Side-chain replacements in a minibinder against a Cytophagales DinB-like domain-containing protein

Target sequence: MDALDRLTAYIDQVPTGLGNLSEAQITSQQPGKWSRKEILGHLIDSAINNLKRFTDAQFADGSYLVQPYNQDELVRVNQYQHVPLGQLLVLWQSLNRQILVVTRAIPEDTLRQPIQFSQINTKLKTLEWLINDYVAHLEHHLKTLL

Starting binder sequence: MSLSEEIRDGIASAREAFERLIGGGVRDETREKFEALAARAEEILDEADDPDEPDVSEEAADHLEEALIIIMR

Predicted starting complex, target first:
């Protein structure tokens, strides 16, 4: 899966890219928008929730129903603006390293595990699709983070 | 409950969840995308002679699914 190779590269590239920025640059924000530090925090929240999804889906009985998380409230309560950048980077890197351990170990048949976003959904996605979508979402945010 | 009624309840639930649980980085653009999908799902059901016809209900459910993906990321 090419997405996992790209994720592997990002784990090293993101800290290097952000390490060249000042505290002012990473905490600067326009009204109603996240700072770079808060975007990194959102990516931490994404990693936490998707690590749980990628593990739980492998032993779901039937299709796996994806649960939402409250992106804005998580950024607010985690106080990412006030956490040292280095600490956030270690957490983000560690979560994504574990995501790689888990996702690379998934048996080929288990990559076809059905997933859905509501109980009404008549066209099911697969666990492989969800993993690809996680990496695509990360890539979307990297365009503004770096 | 009919399938179209379930989809309408799903649209309402997704709108409530969006306002409560999600805002994401580019809030204005994300809101516009979400509402376009939710509104299209609703419109498909509203305009159909038989909203429970499989092709109609499946198309509406597809738009709801895309809206739900926005609040799951």
């Amino acid at each position: 899966m090419d997405a996992l190779d790209r994720l592997t590269a990002y784990i090293d590239q993101v800290p290097t890219g952000l390490g060249n920025l000042s505290e002012a640059q990473i905490t600067s924000q326009q009204p109603g928008k996240w700072s770079r530090k808060e975007i990194l925090g959102h990516l931490i929240d994404s990693a936490i929730n998707n690590l749980k999804r990628f593990t739980d889906a492998q032993f779901a009985d039937g299709s796996y129903l994806v649960q939402p998380y409250n992106q804005d409230e998580l950024v607010r309560v985690n106080q990412y603006q006030h956490v040292p950048l280095g600490q956030l980077l270690v957490l983000w890197q560690s979560l994504n390293r574990q995501i790689l351990v888990v996702t690379r170990a998934i048996p080929e048949d288990t990559l076809r595990q059905p997933i859905q976003f509501s109980q009404i959904n008549t066209k099911l996605k697969t666990l492989e699709w969800l993993i690809n979508d996680y990496v695509a979402h990360l890539e979307h945010h990297l365009k503004t983070l770096l | 409950m009919s399938l179209s009624e379930e989809i309408r309840d799903g649209i309402a639930s997704a709108r409530e969840a969006f306002e409560r649980l999600i805002g994401g980085g580019v809030r204005d653009e994300t809101r516009e995308k979400f509402e376009a999908l939710a509104a299209r799902a609703e419109e498909i059901l509203d305009e159909a002679d038989d909203p429970d016809e499989p092709d109609v209900s499946e198309e509406a459910a597809d738009h709801l699914e895309e809206a739900l993906i926005i609040i799951m990321r």

The binder was a 73-residue, three-helix design. The end of its first helix and the following loop lay against target Asn70, Gln71 and Asp72, while its third helix ran along the target loop bearing Phe117, Asn121 and Lys123. At the binder's C-terminus, Met72 rested on target Val66, Pro68 and Phe117, and Arg73 reached target Asp133 and His137. All structures and binding outcomes here were computed rather than measured.

Each mutant was compared with the parent sequence, meaning the best design up to that point.

Mutant 1. When Arg20Tyr/Arg73Lys went into the binder, predicted affinity for the target fell. In the parent, Arg20 in the first helix made a backbone hydrogen bond to target Asn70. Arg73 formed a salt bridge with target Asp133, lay against His137 and made a backbone hydrogen bond to Tyr69. The mutant could not be placed reliably, so its contacts offered no explanation, and it was dropped.

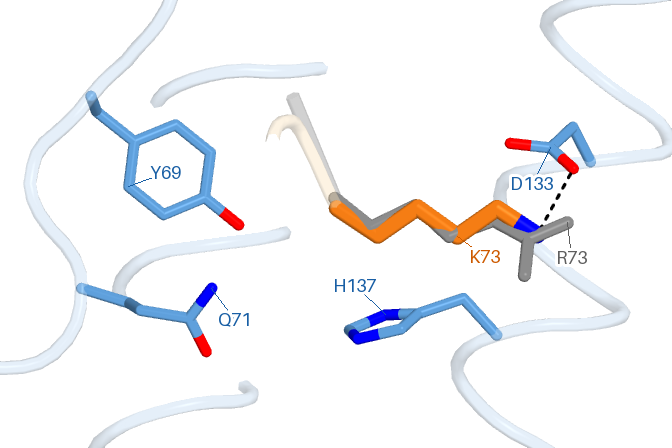
Arg73Lys near target Tyr69, Asp133 and His137, with the old side chain in gray, the new one in orange and target residues in blue. The close-ups each come from a single predicted structure, whose polar contacts are dashed; a bond that most other predictions lack is treated as absent in the text.

Mutant 2. Per the model, Val26Pro/Met72Phe probably enhanced recognition of the target. Val26, in the binder's loop, had no lasting contact, whereas proline rested against target Gly32 and Lys33. Phe72 kept methionine's backbone hydrogen bond to target Arg53 and its contacts with Val66, Pro68 and Phe117, and added Gln67. Binder Ile71 gained a backbone hydrogen bond to target Gln71, while binder Leu68 left target Ser118. Proline may have stiffened the loop in a useful shape, though neither replacement was tested alone. This became the parent sequence.

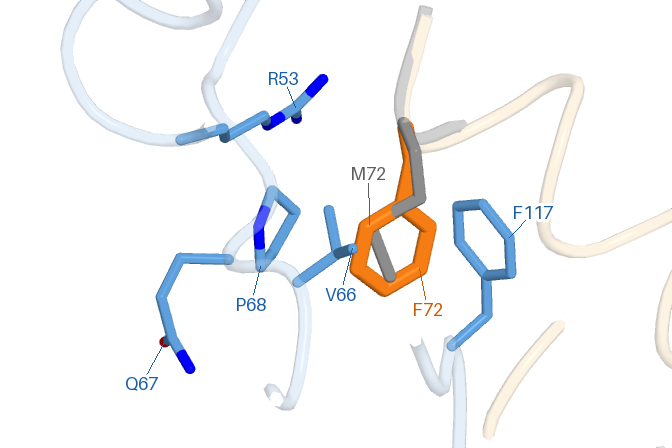
Met72Phe among target Arg53, Val66, Gln67, Pro68 and Phe117.

Mutant 3. Predicted affinity for the Ile22Leu/Arg73Gln variant went down. Leu22, at the end of the first helix, touched target Gln71 as isoleucine had. Gln73 stayed by target Tyr69 and His137, but offered Asp133 a neutral hydrogen bond in place of a salt bridge. The parent's salt bridge from binder Glu65 to target Lys125 also disappeared. Lost charge pairing was a plausible cause, and the parent was kept.

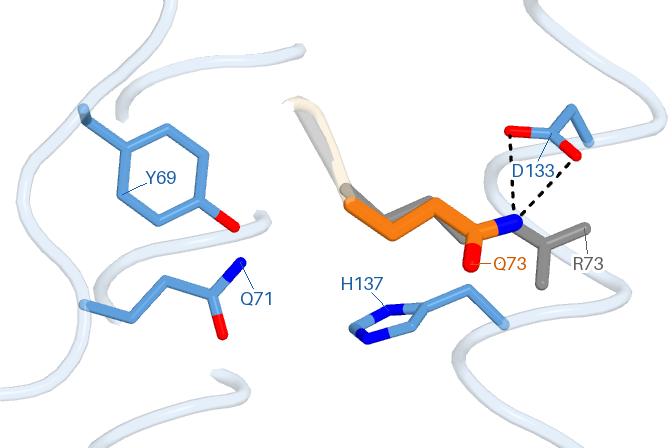
Arg73Gln beside target Tyr69, Asp133 and His137.

Mutant 4. For Leu21Thr/Gly23His, modelled affinity fell relative to the parent sequence. Leu21 in the first helix had covered target Pro68 and Asn70 and shared a main-chain hydrogen bond with Gln71. The shorter threonine only leaned on Gln71. His23 grazed target Asp72 from a loop position that had been free. Binder Glu6 settled on target Ile120, and binder Glu66 took over target Lys125 from Glu65, apparently without making up the loss.

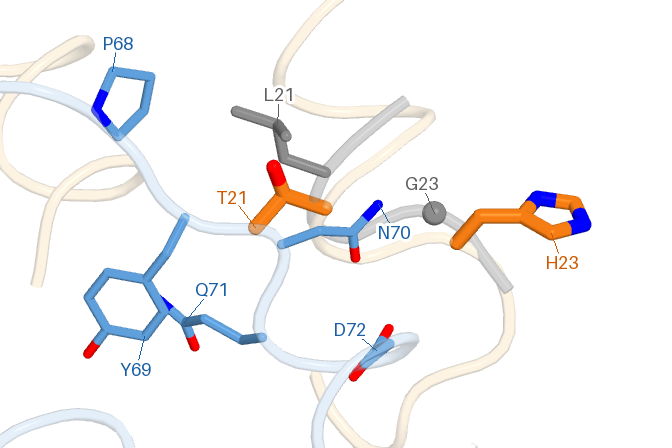
Leu21Thr/Gly23His along target Pro68, Tyr69, Asn70, Gln71 and Asp72.

Mutant 5. Putting Leu21His/Glu58Ser into the binder lowered its computed affinity. His21 still met target Pro68 and Asn70 but lacked the main-chain bond to Gln71, suggesting that leucine helped position the backbone. In the third helix, Ser58 gave up a faint contact with target Thr122. Binder Glu65 again lost its pairing with target Lys125, and the parent stayed unchanged.

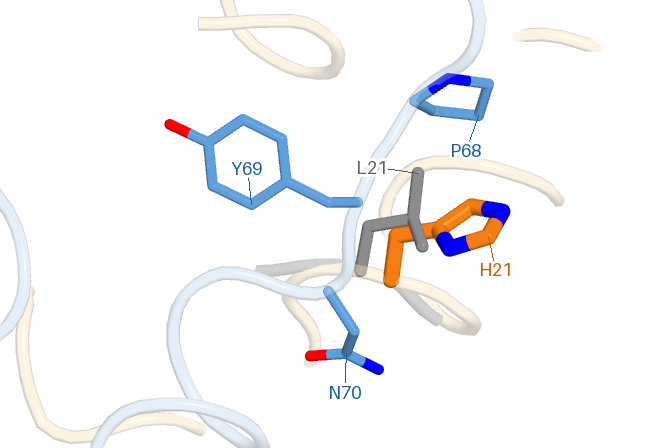
Leu21His next to target Pro68, Tyr69 and Asn70.

Mutant 6. Per the model, Gly25Phe/Arg73Asp probably impaired recognition severely. Gly25 in the binder's loop had made a backbone hydrogen bond to target Asp72, and Arg73 had paired with target Asp133. No dependable arrangement emerged for the mutant. Asp73 might have repelled that target aspartate, and phenylalanine might have strained the loop, but both ideas rested on chemistry alone.

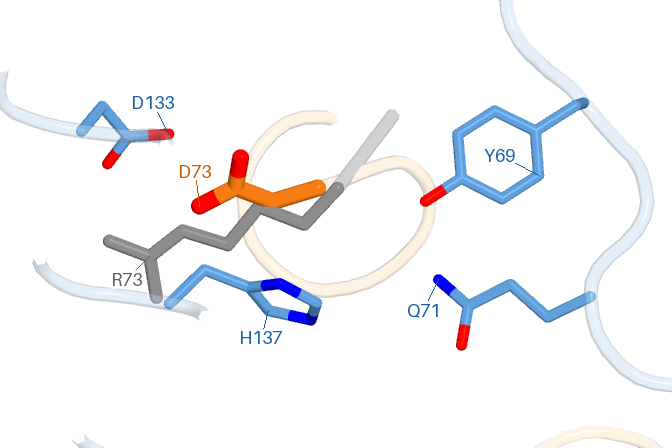
Arg73Asp with target Tyr69, Gln71, Asp133 and His137.

Mutant 7. Predicted affinity for Ile7Arg/Phe72Asn dropped. Position 7 in the first helix remained marginal: isoleucine brushed target Ile120, and arginine brushed both Ile120 and Asn121. Asn72 held the backbone bond to target Arg53 but lost Gln67, and set a polar amide against Val66, Pro68 and Phe117, probably a poor match for that nonpolar patch. The bridge from binder Glu65 to target Lys125 went too.

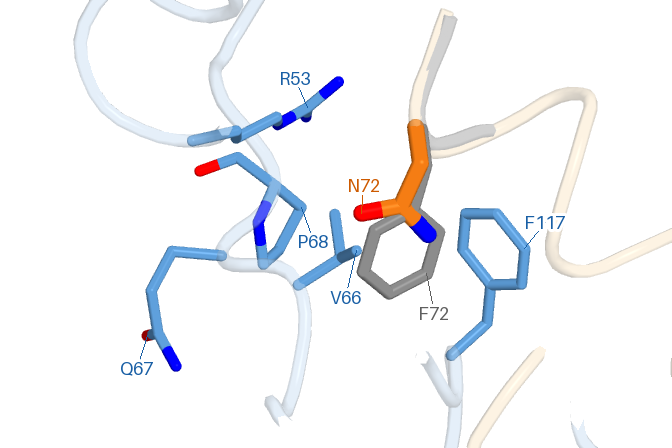
Phe72Asn amid target Arg53, Val66, Gln67, Pro68 and Phe117.

Mutant 8. For Glu65Met/Ile71Asn, both in the third helix, expected affinity fell below the parent's. Glu65 had lain against target Asn121 and Lys125, pairing with the lysine's charge, whereas neutral methionine lay against Phe117 and Lys123. Asn71 traded a backbone hydrogen bond to target Gln71 for glancing contacts with Pro68, Tyr69 and Gln71. Either lost polar interaction could have mattered.

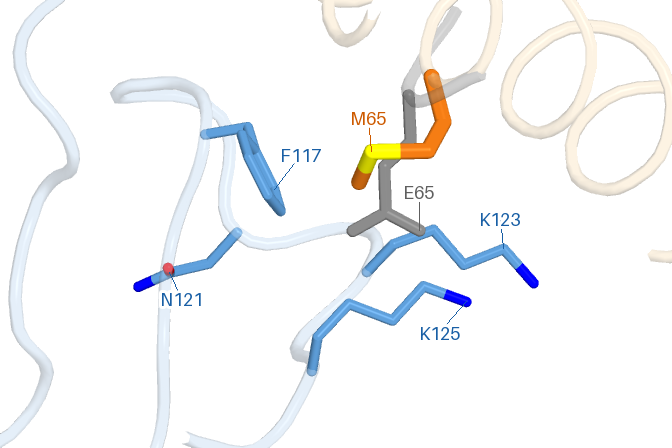
Glu65Met near target Phe117, Asn121, Lys123 and Lys125.

Mutant 9. When Glu6Ser/Glu65Trp went into the binder, predicted affinity fell sharply. Position 6 in the first helix only skimmed target Ile120, before and after. Trp65 spread across target Phe117, Asn121, Lys123 and Lys125 but could form no salt bridge. Removing acidic groups near this lysine-bearing loop may have cost more than the broader contact returned. Mutant 2 remained the parent.

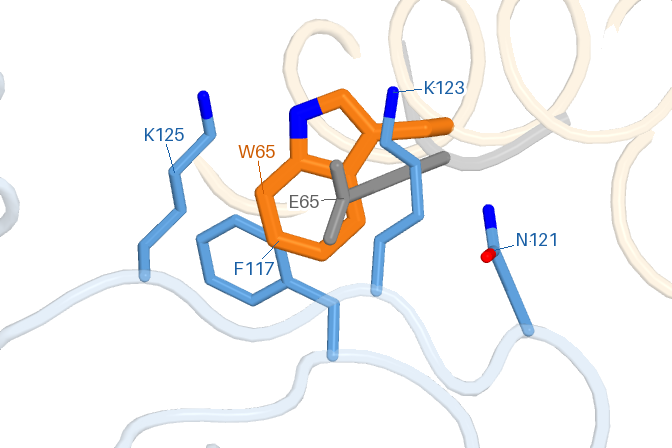
Glu65Trp alongside target Phe117, Asn121, Lys123 and Lys125.

Mutant 10. Per the model, Leu3Arg/Phe72Met probably improved recognition. Leu3, early in the first helix, had no regular partner, while arginine lay against target Ile120 and hydrogen-bonded to its backbone. Arginine suits such a role, with a long stem for packing and a tip that donates hydrogen bonds. The restored Met72 kept all of phenylalanine's partners except target Gln67. Binder Leu21 added a main-chain bond with target Asp72, and binder Leu64 reached target Ile120. The contacts made Arg3 a plausible contributor, but its effect was not isolated. Both replacements entered the parent sequence.

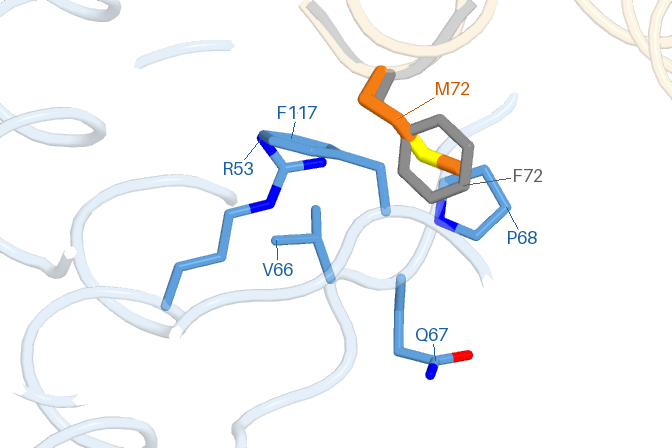
Phe72Met with target Arg53, Val66, Gln67, Pro68 and Phe117.

Mutant 11. Predicted affinity for Arg3Met/Arg27Val went down. Met3 lost the hold on target Ile120 and merely grazed Thr122. In the binder's loop, Arg27 had shared a main-chain bond with target Gly32, rested on Trp34 and hydrogen-bonded to Gln71; valine scarcely reached Gly32. Links from binder Leu21, Ala61 and Glu65 to target Asp72, Asn121 and Lys125, respectively, also vanished, suggesting a widespread loosening.

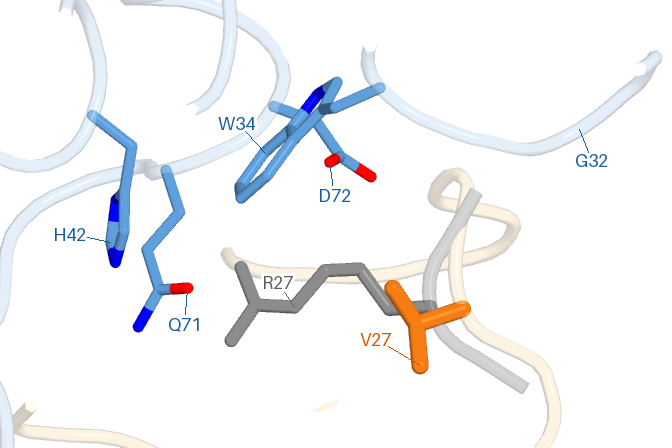
Arg27Val near target Gly32, Trp34 and Gln71.

Mutant 12. For Gly25Glu/Arg27Asn, computed affinity declined relative to the parent. Glu25 lay on target Trp34 instead of making glycine's backbone bond to Asp72, and Asn27 kept none of arginine's contacts. Binder Arg20 also lost its bond to target Asn70. Binder Glu58 gained a hydrogen bond to target Thr122, and binder Asp62 a salt bridge to target Lys123, but these seemingly did not offset the losses around the loop.

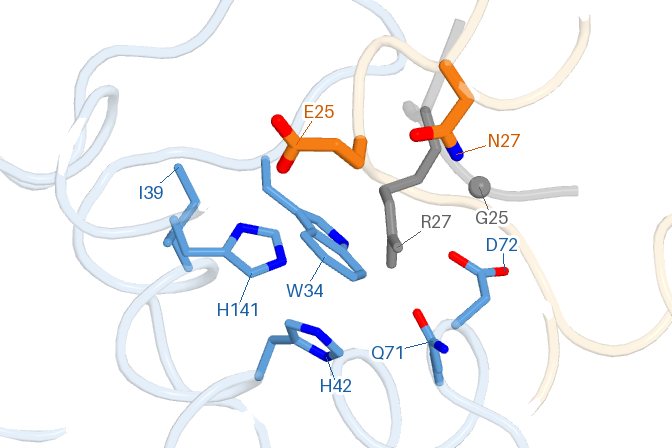
Gly25Glu/Arg27Asn beside target Trp34, His42, Gln71 and Asp72.

Mutant 13. Putting Arg3Glu/Leu21Ile into the binder greatly reduced modelled affinity. Glu3 lost target Ile120, as might be expected of a carboxylate, which cannot donate a hydrogen bond to a backbone carbonyl. Ile21 retained target Pro68, Asn70 and Asp72 but dropped the main-chain bond with Gln71. Binder Ala61 and Glu65 also lost their links to target Asn121 and Lys125. Disturbing both ends of the first helix may explain the size of the fall.

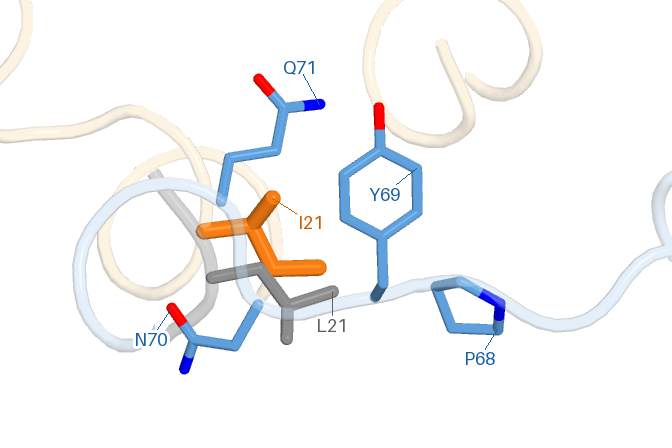
Leu21Ile by target Pro68, Tyr69, Asn70 and Gln71.

Mutant 14. Per the model, Arg20Asp/Arg73Leu probably impaired recognition badly. Asp20 preserved the backbone bond to target Asn70. Leu73 still touched target His137 but had neither the Asp133 salt bridge nor the Tyr69 bond, so the terminal anchor looked much weaker. Binder Asp62 paired with target Lys123, but binder Arg3, Leu21 and Ala61 all shed interactions.

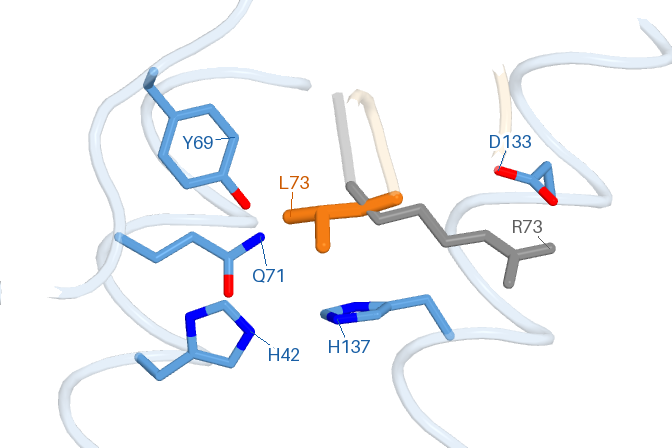
Arg73Leu among target Tyr69, Asp133 and His137.

Mutant 15. Predicted affinity for Met72Leu/Arg73Met went down steeply. Leu72 had the same partners as methionine. Met73 kept the backbone bond to target Tyr69 and lay against Leu130 and Asp133, with no charge to complement the aspartate, which was the likelier problem. Binder Asp62 again paired with target Lys123, while binder Leu21, Glu65 and Ile71 lost polar links.

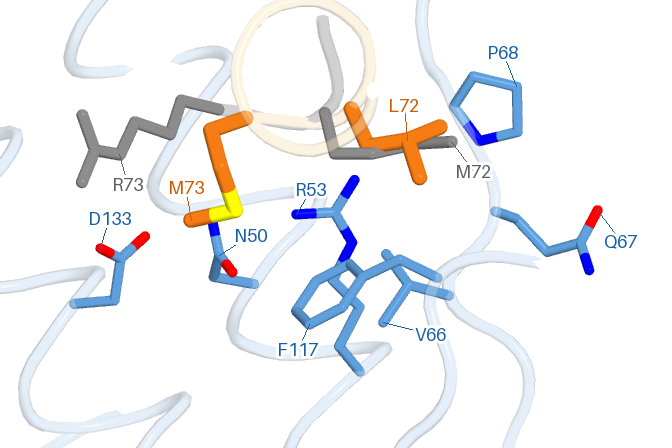
Met72Leu/Arg73Met with target Arg53, Val66, Pro68, Phe117 and Asp133.

Mutant 16. For Arg20Ser/Gly23Lys, expected affinity was lower than the parent's. Ser20 retained the backbone bond to target Asn70, and Lys23 added one to target Asp72 where glycine had none. Binder Glu58 and Asp62 picked up target Thr122 and Lys123, while binder Leu64 came away from target Ile120. These contacts did not readily explain the decline.

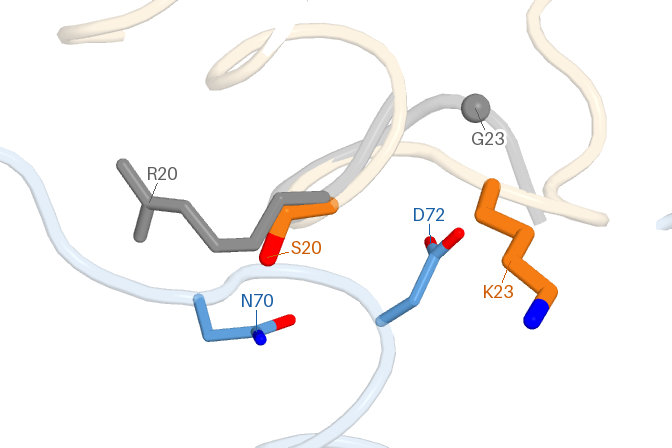
Arg20Ser/Gly23Lys next to target Asn70 and Asp72.

Mutant 17. When Leu21Phe/Ile71Ser went into the binder, predicted affinity fell. Phe21 covered target Pro68, Tyr69 and Asn70 but lost the main-chain bonds with Gln71 and Asp72, perhaps because its ring held the backbones apart. Ser71 only brushed target Gln71, where isoleucine had made a backbone bond. Binder Asp62 gained target Lys123 as binder Glu65 lost target Lys125. Mutant 10 remained the parent.

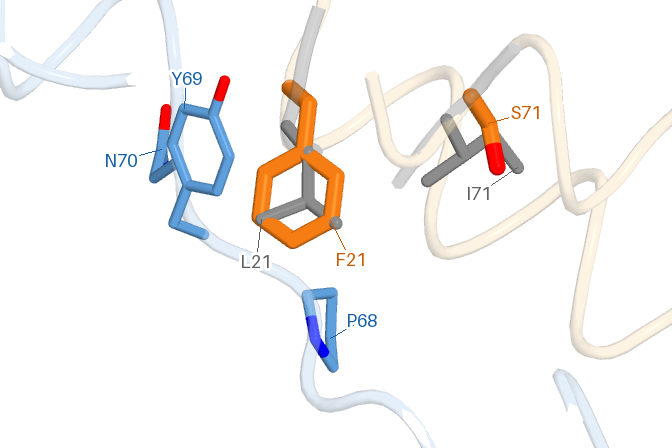
Leu21Phe/Ile71Ser near target Pro68, Tyr69 and Asn70.

Mutant 18. Per the model, Arg27Asp/Leu68Ile probably enhanced recognition. Asp27 exchanged arginine's contacts for a hydrogen bond to target His140, and its neighbors changed partners. Binder Gly25 left target Asp72 for a main-chain bond with Trp34, and binder Pro26 left target Gly32 and Lys33. That lysine gained a backbone bond from binder Gly24 and a salt bridge from binder Asp28. In the third helix, Ile68 kept target Phe117 and added Ser118. The reseated loop, the helix packing or both could have helped, and the pair was retained.

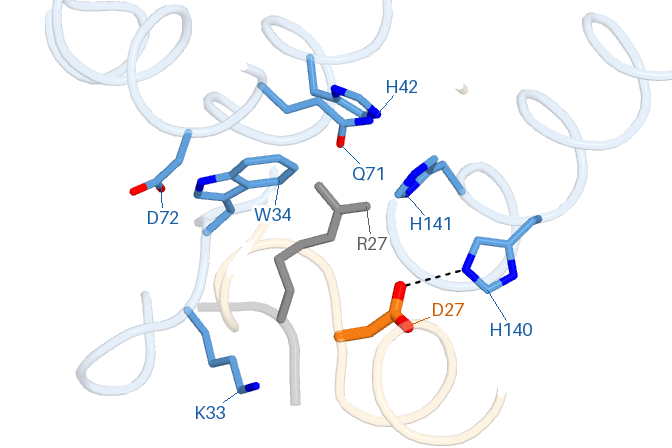
Arg27Asp among target Lys33, Trp34, His140 and His141.

Mutant 18 was the best design overall, with predicted binding far better than the start's. It carried Leu3Arg/Val26Pro/Arg27Asp/Leu68Ile, and its interface was modelled with confidence.

Final binder sequence: MSRSEEIRDGIASAREAFERLIGGGPDDETREKFEALAARAEEILDEADDPDEPDVSEEAADHLEEAIIIIMR

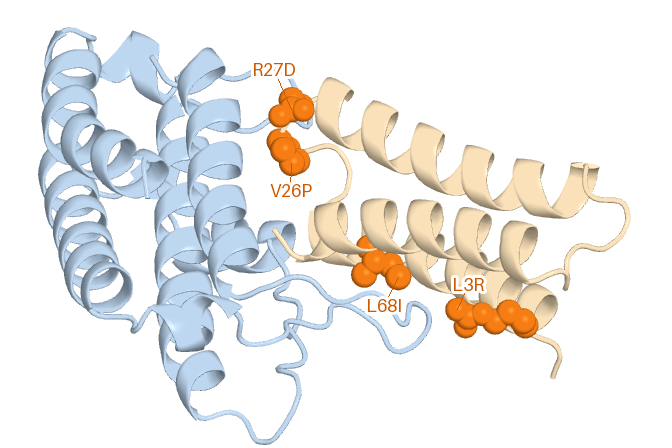
The final complex, with the target in pale blue, the binder in pale orange and side chains that differ from the start as orange spheres.

The predictions favored a binder anchored by Arg73 against target Asp133 and by Leu21 against the target stretch from Asn70 to Asp72. Every mutant that replaced either fared worse, even with lysine at 73 or isoleucine at 21, although each carried a second replacement. The target's nonpolar surface suited hydrophobic binder residues: methionine or phenylalanine at 72 over Val66 and Pro68, and Ile68 and Ile69 on Phe117.

Around that core, the preferred binder had arginine at 3 for the backbone of target Ile120, and acidic residues at 62 and 65 beside the target's Lys123 loop. Its own loop combined glycines at 23 to 25 with Pro26, Asp27 and the adjoining Asp28, facing target Lys33, Trp34 and His140. The predictions argued against neutral or acidic residues at binder position 73, a small polar residue at 72, large hydrophobic residues at 65, and extra packing bought at the expense of a salt bridge or main-chain hydrogen bond.